Nanobody substitutions against an Okeania IPT/TIG domain-containing protein

The surface this nanobody covers is a set of strands and neighbouring loops on an IPT/TIG domain-containing protein from an unclassified Okeania. All structures and binding outcomes here are computed, not measured.

Target sequence: MMIKYQNKCILSVKKADNLMNVYLNADSGEANGTLFGYSTNGLGAAPPNATVDLVPALQGVGGSGKLSIIGANFSGGGSMEVEIVTDGTSHQVVNENLGVFTSKMWSVDIQKN

Starting nanobody: QVQLVESGGGLVQAGGSLTLSCVASGRTDSVTSYGWFRQAPGKEREFVAAIIVISGSTNYADSVKGRFTISRDDAKNTVYLQMNSLKPEETAVYYCAALIVKLPPARLIEKVYWGQGTQVTVSS

Here is the predicted structure of the unmutated complex.
């Protein structure tokens, strides 16, 4: 999946049961630290309305990169939902349920216009 | 490595109770959660119950909520499944599982260890 942005690029994590971590990798191969990290304590499937402005991190890697989204289900439920909001457009990039004791990685290419 | 040994299976009448035990050994300090799964003949293995080690939080399959309880004794490295009001359709091999999750930068390491299973037979 490729997403293009001009001025606005916001990560919106709507569901992360039990764990979700998000990283940005530069095209040069250098990995940044965790941009978003969440793990439930067993109270529910949804993080608080978690949003992260991706533009500062994207500027640090030249405006474009690969977003890696990692989810894992430790117990039950396993609902994962992530959107990326650009310049008035919302992109659903993750919407699925993981099986118990399973994990997945989703990749999203982000490019500045 | 984690080794898991189940015990406590057997024959029980419908409506009866049974307690399963799972003794964990090896590198158990790294375990994220323990779970019970079951597999009936000709069916896929299905989730029954899980407990997250750090928080003690539990979760159950809808079909067993209110009748089954997962618990853990940290001192004995033992995970239990208390099964009450058992039904004939719960006849299966019950497996204990241990999940280890590690998050080195920009990746996920996931490993699941399984026991050999213990047979539970619920007669009508």
């Amino acid at each position: 999946m490729m997403i293009k942005y001009q001025n606005k690029c916001i990560l919106s994590v709507k569901k992360a049961d039990n764990l979700m971590n998000v990283y940005l990798n530069a095209d040069s191969g250098e990995a940044n630290g965790t941009l978003f990290g969440y793990s439930t304590n067993g109270l529910g499937a949804a993080p608080p309305n978690a949003t992260v402005d991706l533009v500062p991190a994207l500027q640090g890697v030249g405006g474009s990169g690969k977003l890696s989204i990692i989810g894992a289900n430790f117990s039950g439920g396993g609902s994962m939902e992530v959107e990326i909001v650009t310049d008035g457009t919302s992109h659903q990039v993750v919407n699925e349920n993981l099986g118990v004791f399973t994990s997945k990685m989703w990749s999203v290419d982000i490019q500045k216009n | 490595q984690v080794q898991l040994v189940e015990s406590g299976g057997g024959l029980v009448q419908a409506g009866g109770s049974l307690t399963l035990s799972c003794v964990a050994s090896g590198r158990t300090d790294s375990v994220t959660s323990y779970g019970w799964f079951r597999q009936a003949p000709g069916k896929e293995r299905e989730f029954v119950a899980a407990i997250i080690v750090i928080s003690g939080s539990t979760n159950y399959a809808d079909s067993v909520k209110g009748r089954f309880t997962i618990s853990r004794d940290d001192a004995k490295n033992t995970v239990y499944l208390q099964m009450n009001s058992l039904k004939p359709e719960e006849t299966a091999v019950y497996y204990c599982a241990a999940l280890i999750v590690k998050l080195p930068p920009a990746r996920l390491i996931e490993k699941v260890y399984w026991g050999q299973g213990t047979q539970v037979t619920v007669s009508s």

Residues are numbered sequentially along each chain, not by an antibody scheme. Substitutions are always in the binder, and each design is compared with the baseline, the best design so far.

If we make Gly35→Ile + Ser57→Gly + Leu108→Gly, do we lose affinity? Yes, predicted affinity falls sharply, and no reliable pose emerges. Glycine removes the CDR3 leucine's packing against target Ile70 and Ser103, while isoleucine adds bulk near target Phe101. Either could be responsible, as could losing Ser57's contact with target Gly42.

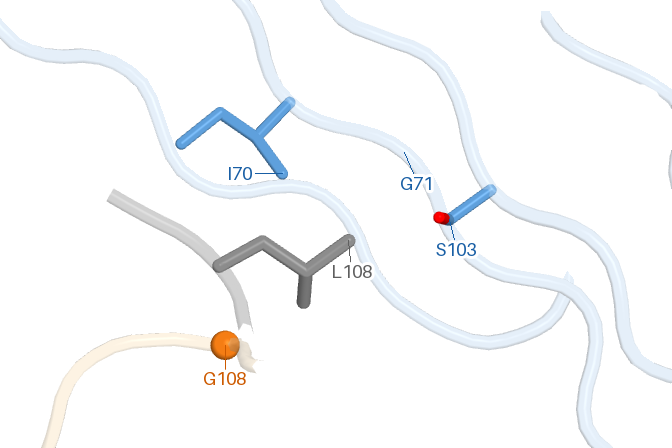
Leu108→Gly overlaid on the baseline pose near target Ile70 and Ser103, with the old side chain gray, the new one orange and target residues blue. In every panel, a dashed line is a polar contact in that particular model; the discussion ignores those that don't recur across predictions.

How does Tyr34→Ala + Ser57→Glu + Asn59→Asp alter the interaction? The predicted interaction is diminished. In CDR2, Glu57 loses the contact with target Gly42, and Asp59 gives up packing on target Ser75, though it hydrogen-bonds to the target's Gly76 backbone. Farther away, binder Glu110 loses its bond to the target's Ser103 backbone.

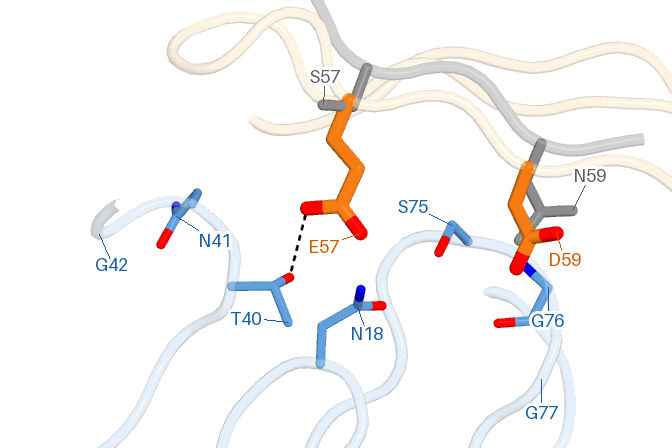
Asn59→Asp and Ser57→Glu near target Gly42, Ser75 and Gly76.

How does the Ile52→Asn + Leu99→Val variant bind compared with the baseline? It is predicted to bind far more weakly, with no dependable pose. Ile52 lies against target Phe74 and Ser75, and Leu99 against target Phe74 and Phe101. Making one polar and the other shorter probably leaves these rings poorly covered.

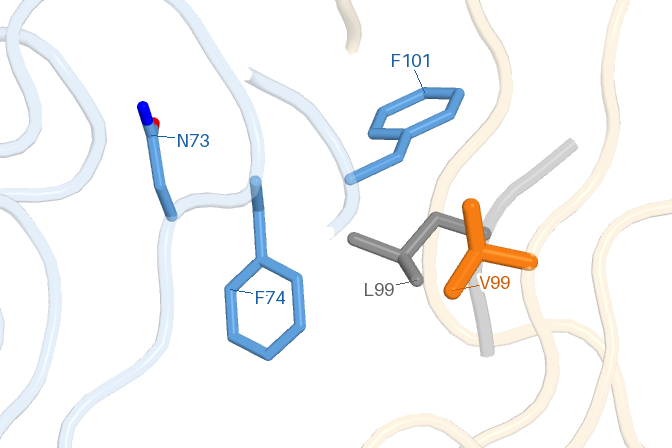
Leu99→Val near target Phe74 and Phe101.

With Ser33→Asp + Val112→Thr, does the binder become less sticky? Yes, much less in the prediction, which cannot place it with confidence. Both original residues touch target Phe101, and Ser33 also hydrogen-bonds to the target's Phe74 backbone. Burying a charge and an extra hydroxyl against aromatic rings is likely to be costly.

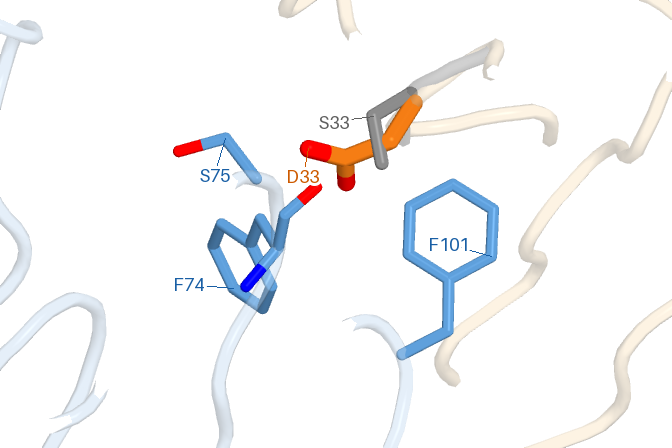
Ser33→Asp overlaid on the baseline pose near target Phe74 and Phe101.

Where does Leu103→Ile + Ala106→Gly + Glu110→Asp belong: stronger binder, weaker binder or no change? Stronger, by prediction. Leu103 reaches only target Leu19, whereas Ile103 also meets target Asn21, Tyr23 and Ile70, and its backbone hydrogen-bonds to Tyr23. Gly106 merely grazes that tyrosine, and Asp110 keeps one of two bonds to target Ser103. The wider packing may explain the gain, and all three substitutions enter the baseline.

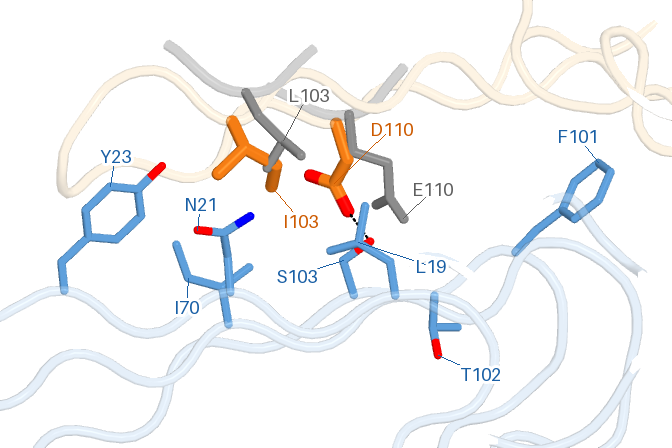
Leu103→Ile and Glu110→Asp near target Leu19, Asn21, Tyr23, Ile70 and Ser103.

Does Ala97→Ser + Ile103→Phe cost us affinity? Yes, the predicted loss is large. Binder Phe103 keeps target Leu19 and the bond to Tyr23 but loses packing on Asn21, Tyr23 and Ile70, suggesting that the ring fits poorly. Ser97 still touches target Phe101, where its polarity may also hurt.

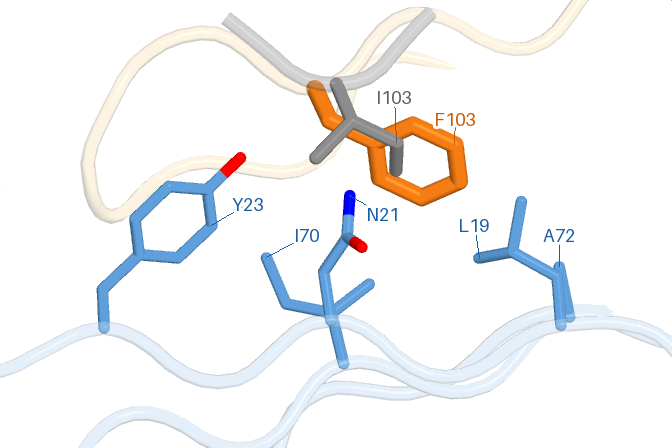
Ile103→Phe near target Leu19, Asn21, Tyr23 and Ile70.

What does Tyr34→Ile + Asp110→Thr do to the interaction? It leaves the predicted interaction about the same. Position 34 only brushes target Phe101 either way. Thr110 drops the hydrogen bond to target Ser103, so that bond appears dispensable. The baseline stays.

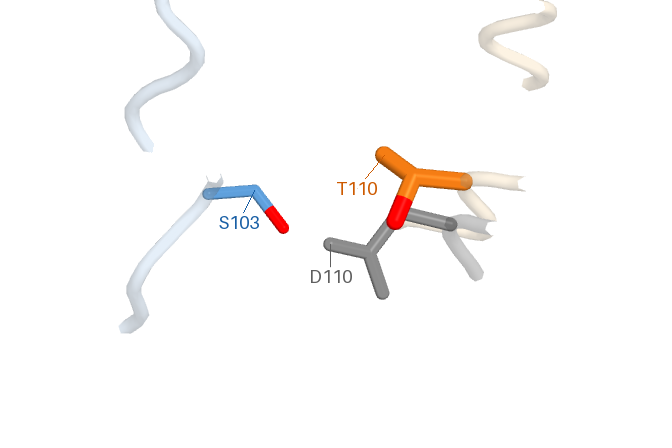
Asp110→Thr beside target Ser103.

How does Ser33→Ala + Leu99→Tyr compare with the baseline? It is predicted to bind more tightly. Tyr99 retains target Phe74 and Phe101, extends to Thr102, and hydrogen-bonds to the Thr102 backbone and to Ser103. Ala33 gives up its bond to target Phe74 but stays against Phe101. A larger ring and a small nonpolar neighbour plausibly suit this aromatic patch, and both are carried forward.

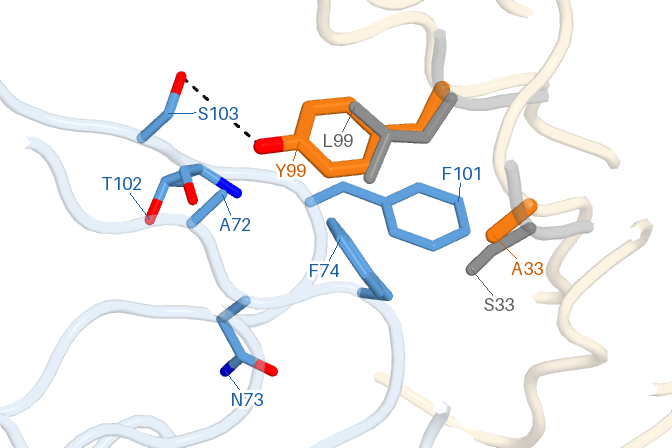
Leu99→Tyr and Ser33→Ala near target Phe74, Phe101, Thr102 and Ser103.

Is the binder less sticky with Asp29→Ser + Tyr99→His + Pro104→Tyr? Yes, it is predicted to be less sticky. His99 touches the same three target residues without tyrosine's hydrogen bonds, and its smaller, more polar ring may suit the phenylalanines less well. Positions 29 and 104 make little or no contact, although replacing proline could alter CDR3's shape.

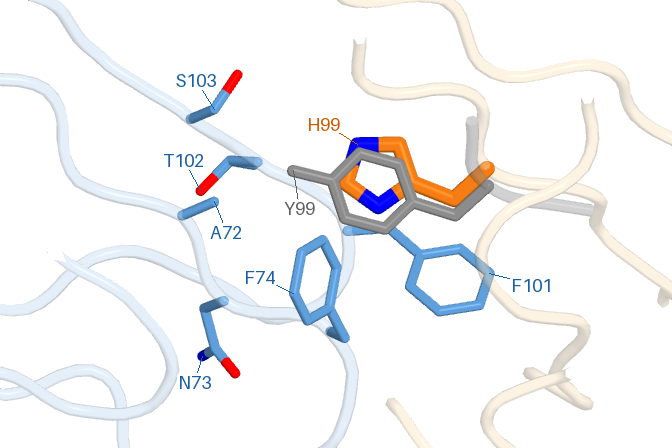
Tyr99→His near target Phe74, Phe101, Thr102 and Ser103.

Is Gly35→Arg + Ala97→Gly + Ile103→Pro stronger, weaker or unchanged? Far weaker in the prediction, with no trustworthy pose. Arginine puts bulk and charge near target Phe101, while glycine removes a methyl group that touches it. Proline replaces the isoleucine on the target's strands and cannot donate a backbone hydrogen bond. Any of these could matter.

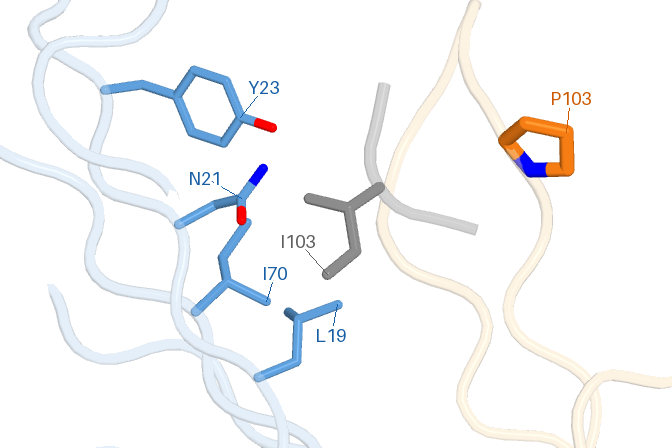
Ile103→Pro overlaid on the baseline pose near target Leu19, Asn21, Tyr23 and Ile70.

If we make Ser57→Ile + Asn59→Ser, does affinity fall? No, predicted affinity is roughly kept. Ser59 preserves asparagine's packing on target Ser75 and the bond to its backbone. Ile57 finds target Leu43 with no evident net benefit, and neither substitution is adopted.

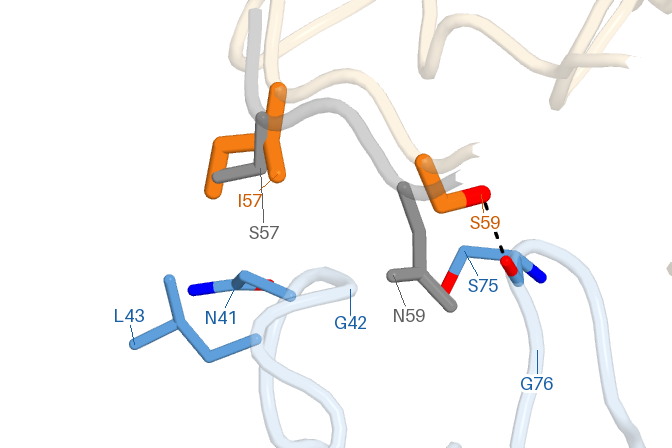
Asn59→Ser and Ser57→Ile near target Leu43 and Ser75.

How does Gly35→Pro + Ile103→Phe affect the interaction? The predicted interaction is greatly diminished, and the pose is uncertain. Phenylalanine again replaces the isoleucine packed against target Asn21 and Ile70, while proline may distort the binder's backbone near target Phe101. Their effects cannot be separated.

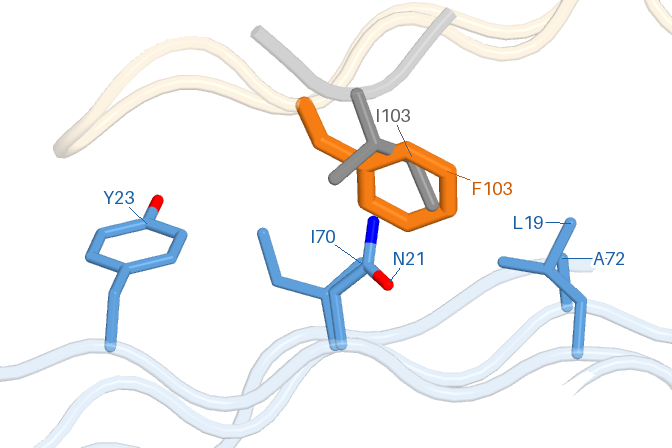
Ile103→Phe near target Asn21, Tyr23 and Ile70.

How does Thr32→Asn + Ser55→Ala + Pro105→Arg bind relative to the baseline? More tightly, according to the prediction. Asn32 keeps the contact with target Phe74, Ala55 hardly reaches the target, and Arg105 loosens proline's contact with target Tyr23. Binder Val101 gains target Ala72, but the contacts offer no clear explanation. All three join the baseline.

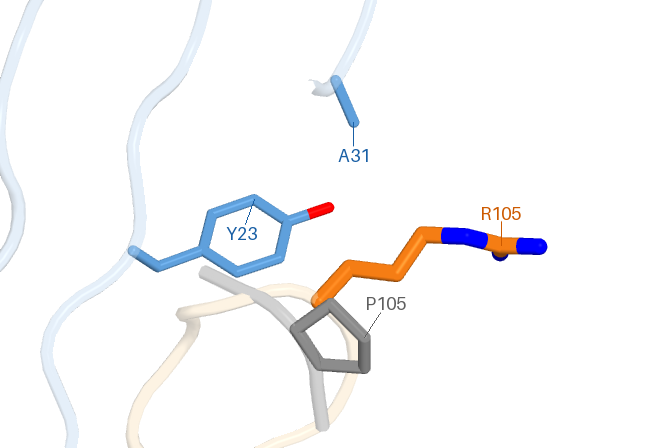
Pro105→Arg near target Tyr23 and Ala31.

Does Ile54→Leu + Ile103→Val make the binder less sticky? No, it is predicted to become stickier. Binder Val103 packs on target Asn21 and Ile70, just as isoleucine does in the baseline, and position 54 still only skims target Asn41. The contacts do not explain the gain, though a compact branched side chain appears sufficient at 103. Both are kept.

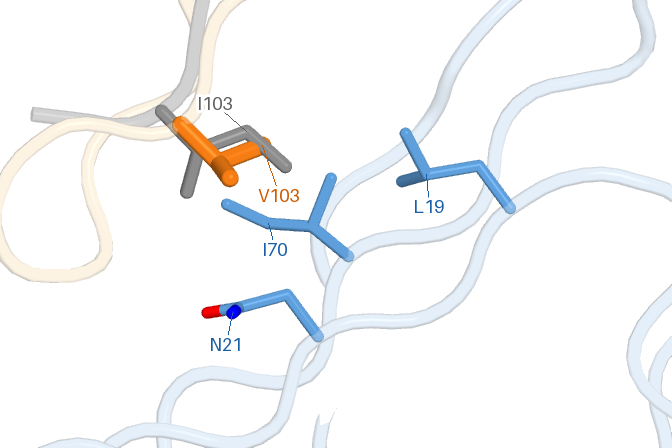
Ile103→Val near target Leu19, Asn21 and Ile70.

Which bin fits Leu54→Ile + Asn59→Gly + Leu108→Thr: stronger, weaker or no change? Weaker, as modelled. Gly59 loses the bond to the target's Ser75 backbone. Thr108 keeps target Ile70 but trades packing on Ser103 and Lys104 for a hydrogen bond to Ser103, perhaps a poor exchange. Ile54 makes no lasting contact.

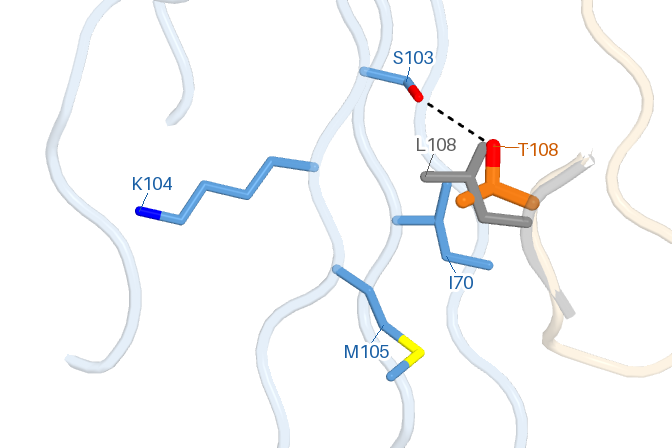
Leu108→Thr near target Ile70, Ser103 and Lys104.

Do we lose affinity with Ala33→Ile + Leu108→Ile? Yes, predicted affinity drops steeply, and no convincing pose remains. Ala33 sits against target Phe74 and Phe101, where isoleucine may be too bulky. At 108, moving the branch closer to the backbone may spoil the fit against target Ile70, Ser103 and Lys104.

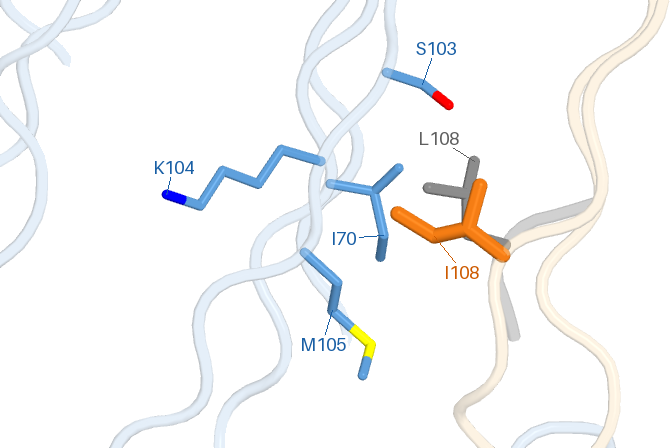
Leu108→Ile near target Ile70, Ser103 and Lys104.

How does Arg105→Ala + Leu108→Tyr change the interaction? The predicted interaction is much diminished. Ala105 loses the contact that arginine makes with target Tyr23 in this baseline. Tyr108 keeps target Ile70 but shifts from Ser103 and Lys104 to Met105, suggesting that the ring cannot sit where leucine does.

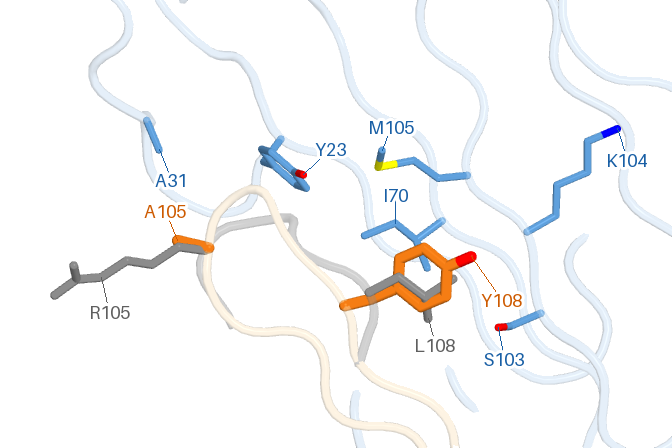
Leu108→Tyr and Arg105→Ala near target Tyr23, Ile70, Ser103 and Met105.

How does Leu54→Ser + Tyr99→Phe compare with the baseline? It is predicted to bind about as well. Phe99 keeps target Phe74, Phe101 and Thr102 while losing all of tyrosine's hydrogen bonds, so the ring seems to matter more than the hydroxyl. Ser54 has no steady contact, and the baseline stands.

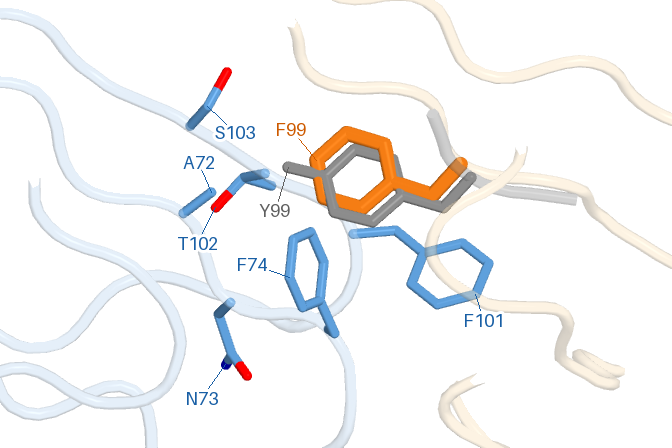
Tyr99→Phe near target Phe74, Phe101, Thr102 and Ser103.

With Ser57→Glu + Val112→Ile, is the binder less sticky? No, it is predicted to be about equally sticky. Ile112 packs on target Phe101 as valine does. Glu57 hydrogen-bonds to target Ser75 but approaches the like charge of target Asp17, effects that may cancel. Neither is carried forward.

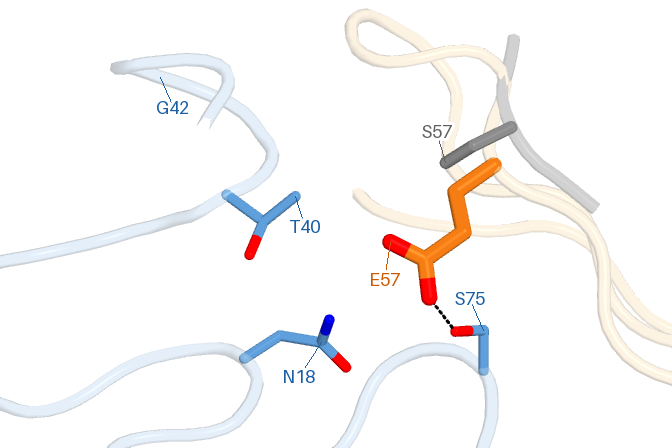
Ser57→Glu near target Gly42 and Ser75.

The best design overall carries Thr32→Asn + Ser33→Ala + Ile54→Leu + Ser55→Ala + Leu99→Tyr + Leu103→Val + Pro105→Arg + Ala106→Gly + Glu110→Asp. It is predicted to bind far better than the starting nanobody, with a confidently modelled interface.

Its sequence: QVQLVESGGGLVQAGGSLTLSCVASGRTDSVNAYGWFRQAPGKEREFVAAIIVLAGSTNYADSVKGRFTISRDDAKNTVYLQMNSLKPEETAVYYCAAYIVKVPRGRLIDKVYWGQGTQVTVSS

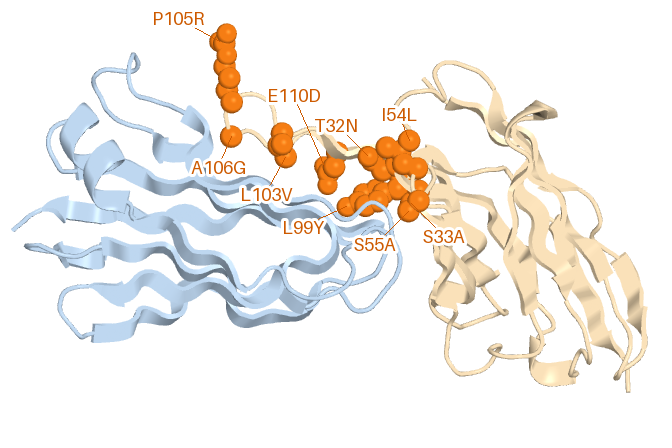
The whole final complex, with the target pale blue, the binder pale orange and side chains that differ from the start as orange spheres.

The predictions favor, above all, close nonpolar cover of target Phe74 and Phe101. On the binder, that means tyrosine or phenylalanine at 99, alanine at 33 and 97, isoleucine at 52, and valine or isoleucine at 112, supported by framework Phe37. On the target's strands, they favor valine or isoleucine at binder position 103, against Asn21 and Ile70, and leucine at 108, against Ile70, Ser103 and Lys104. Asparagine or serine at binder position 59 can bond to the target's Ser75 backbone, while 54, 57 and 110 appear more tolerant.

The predictions disfavor designs that replace binder Gly35 or Leu108, put bulk or charge at 33, or place phenylalanine or proline at 103. Since substitutions always come in groups here, each of these preferences is an inference rather than an isolated effect.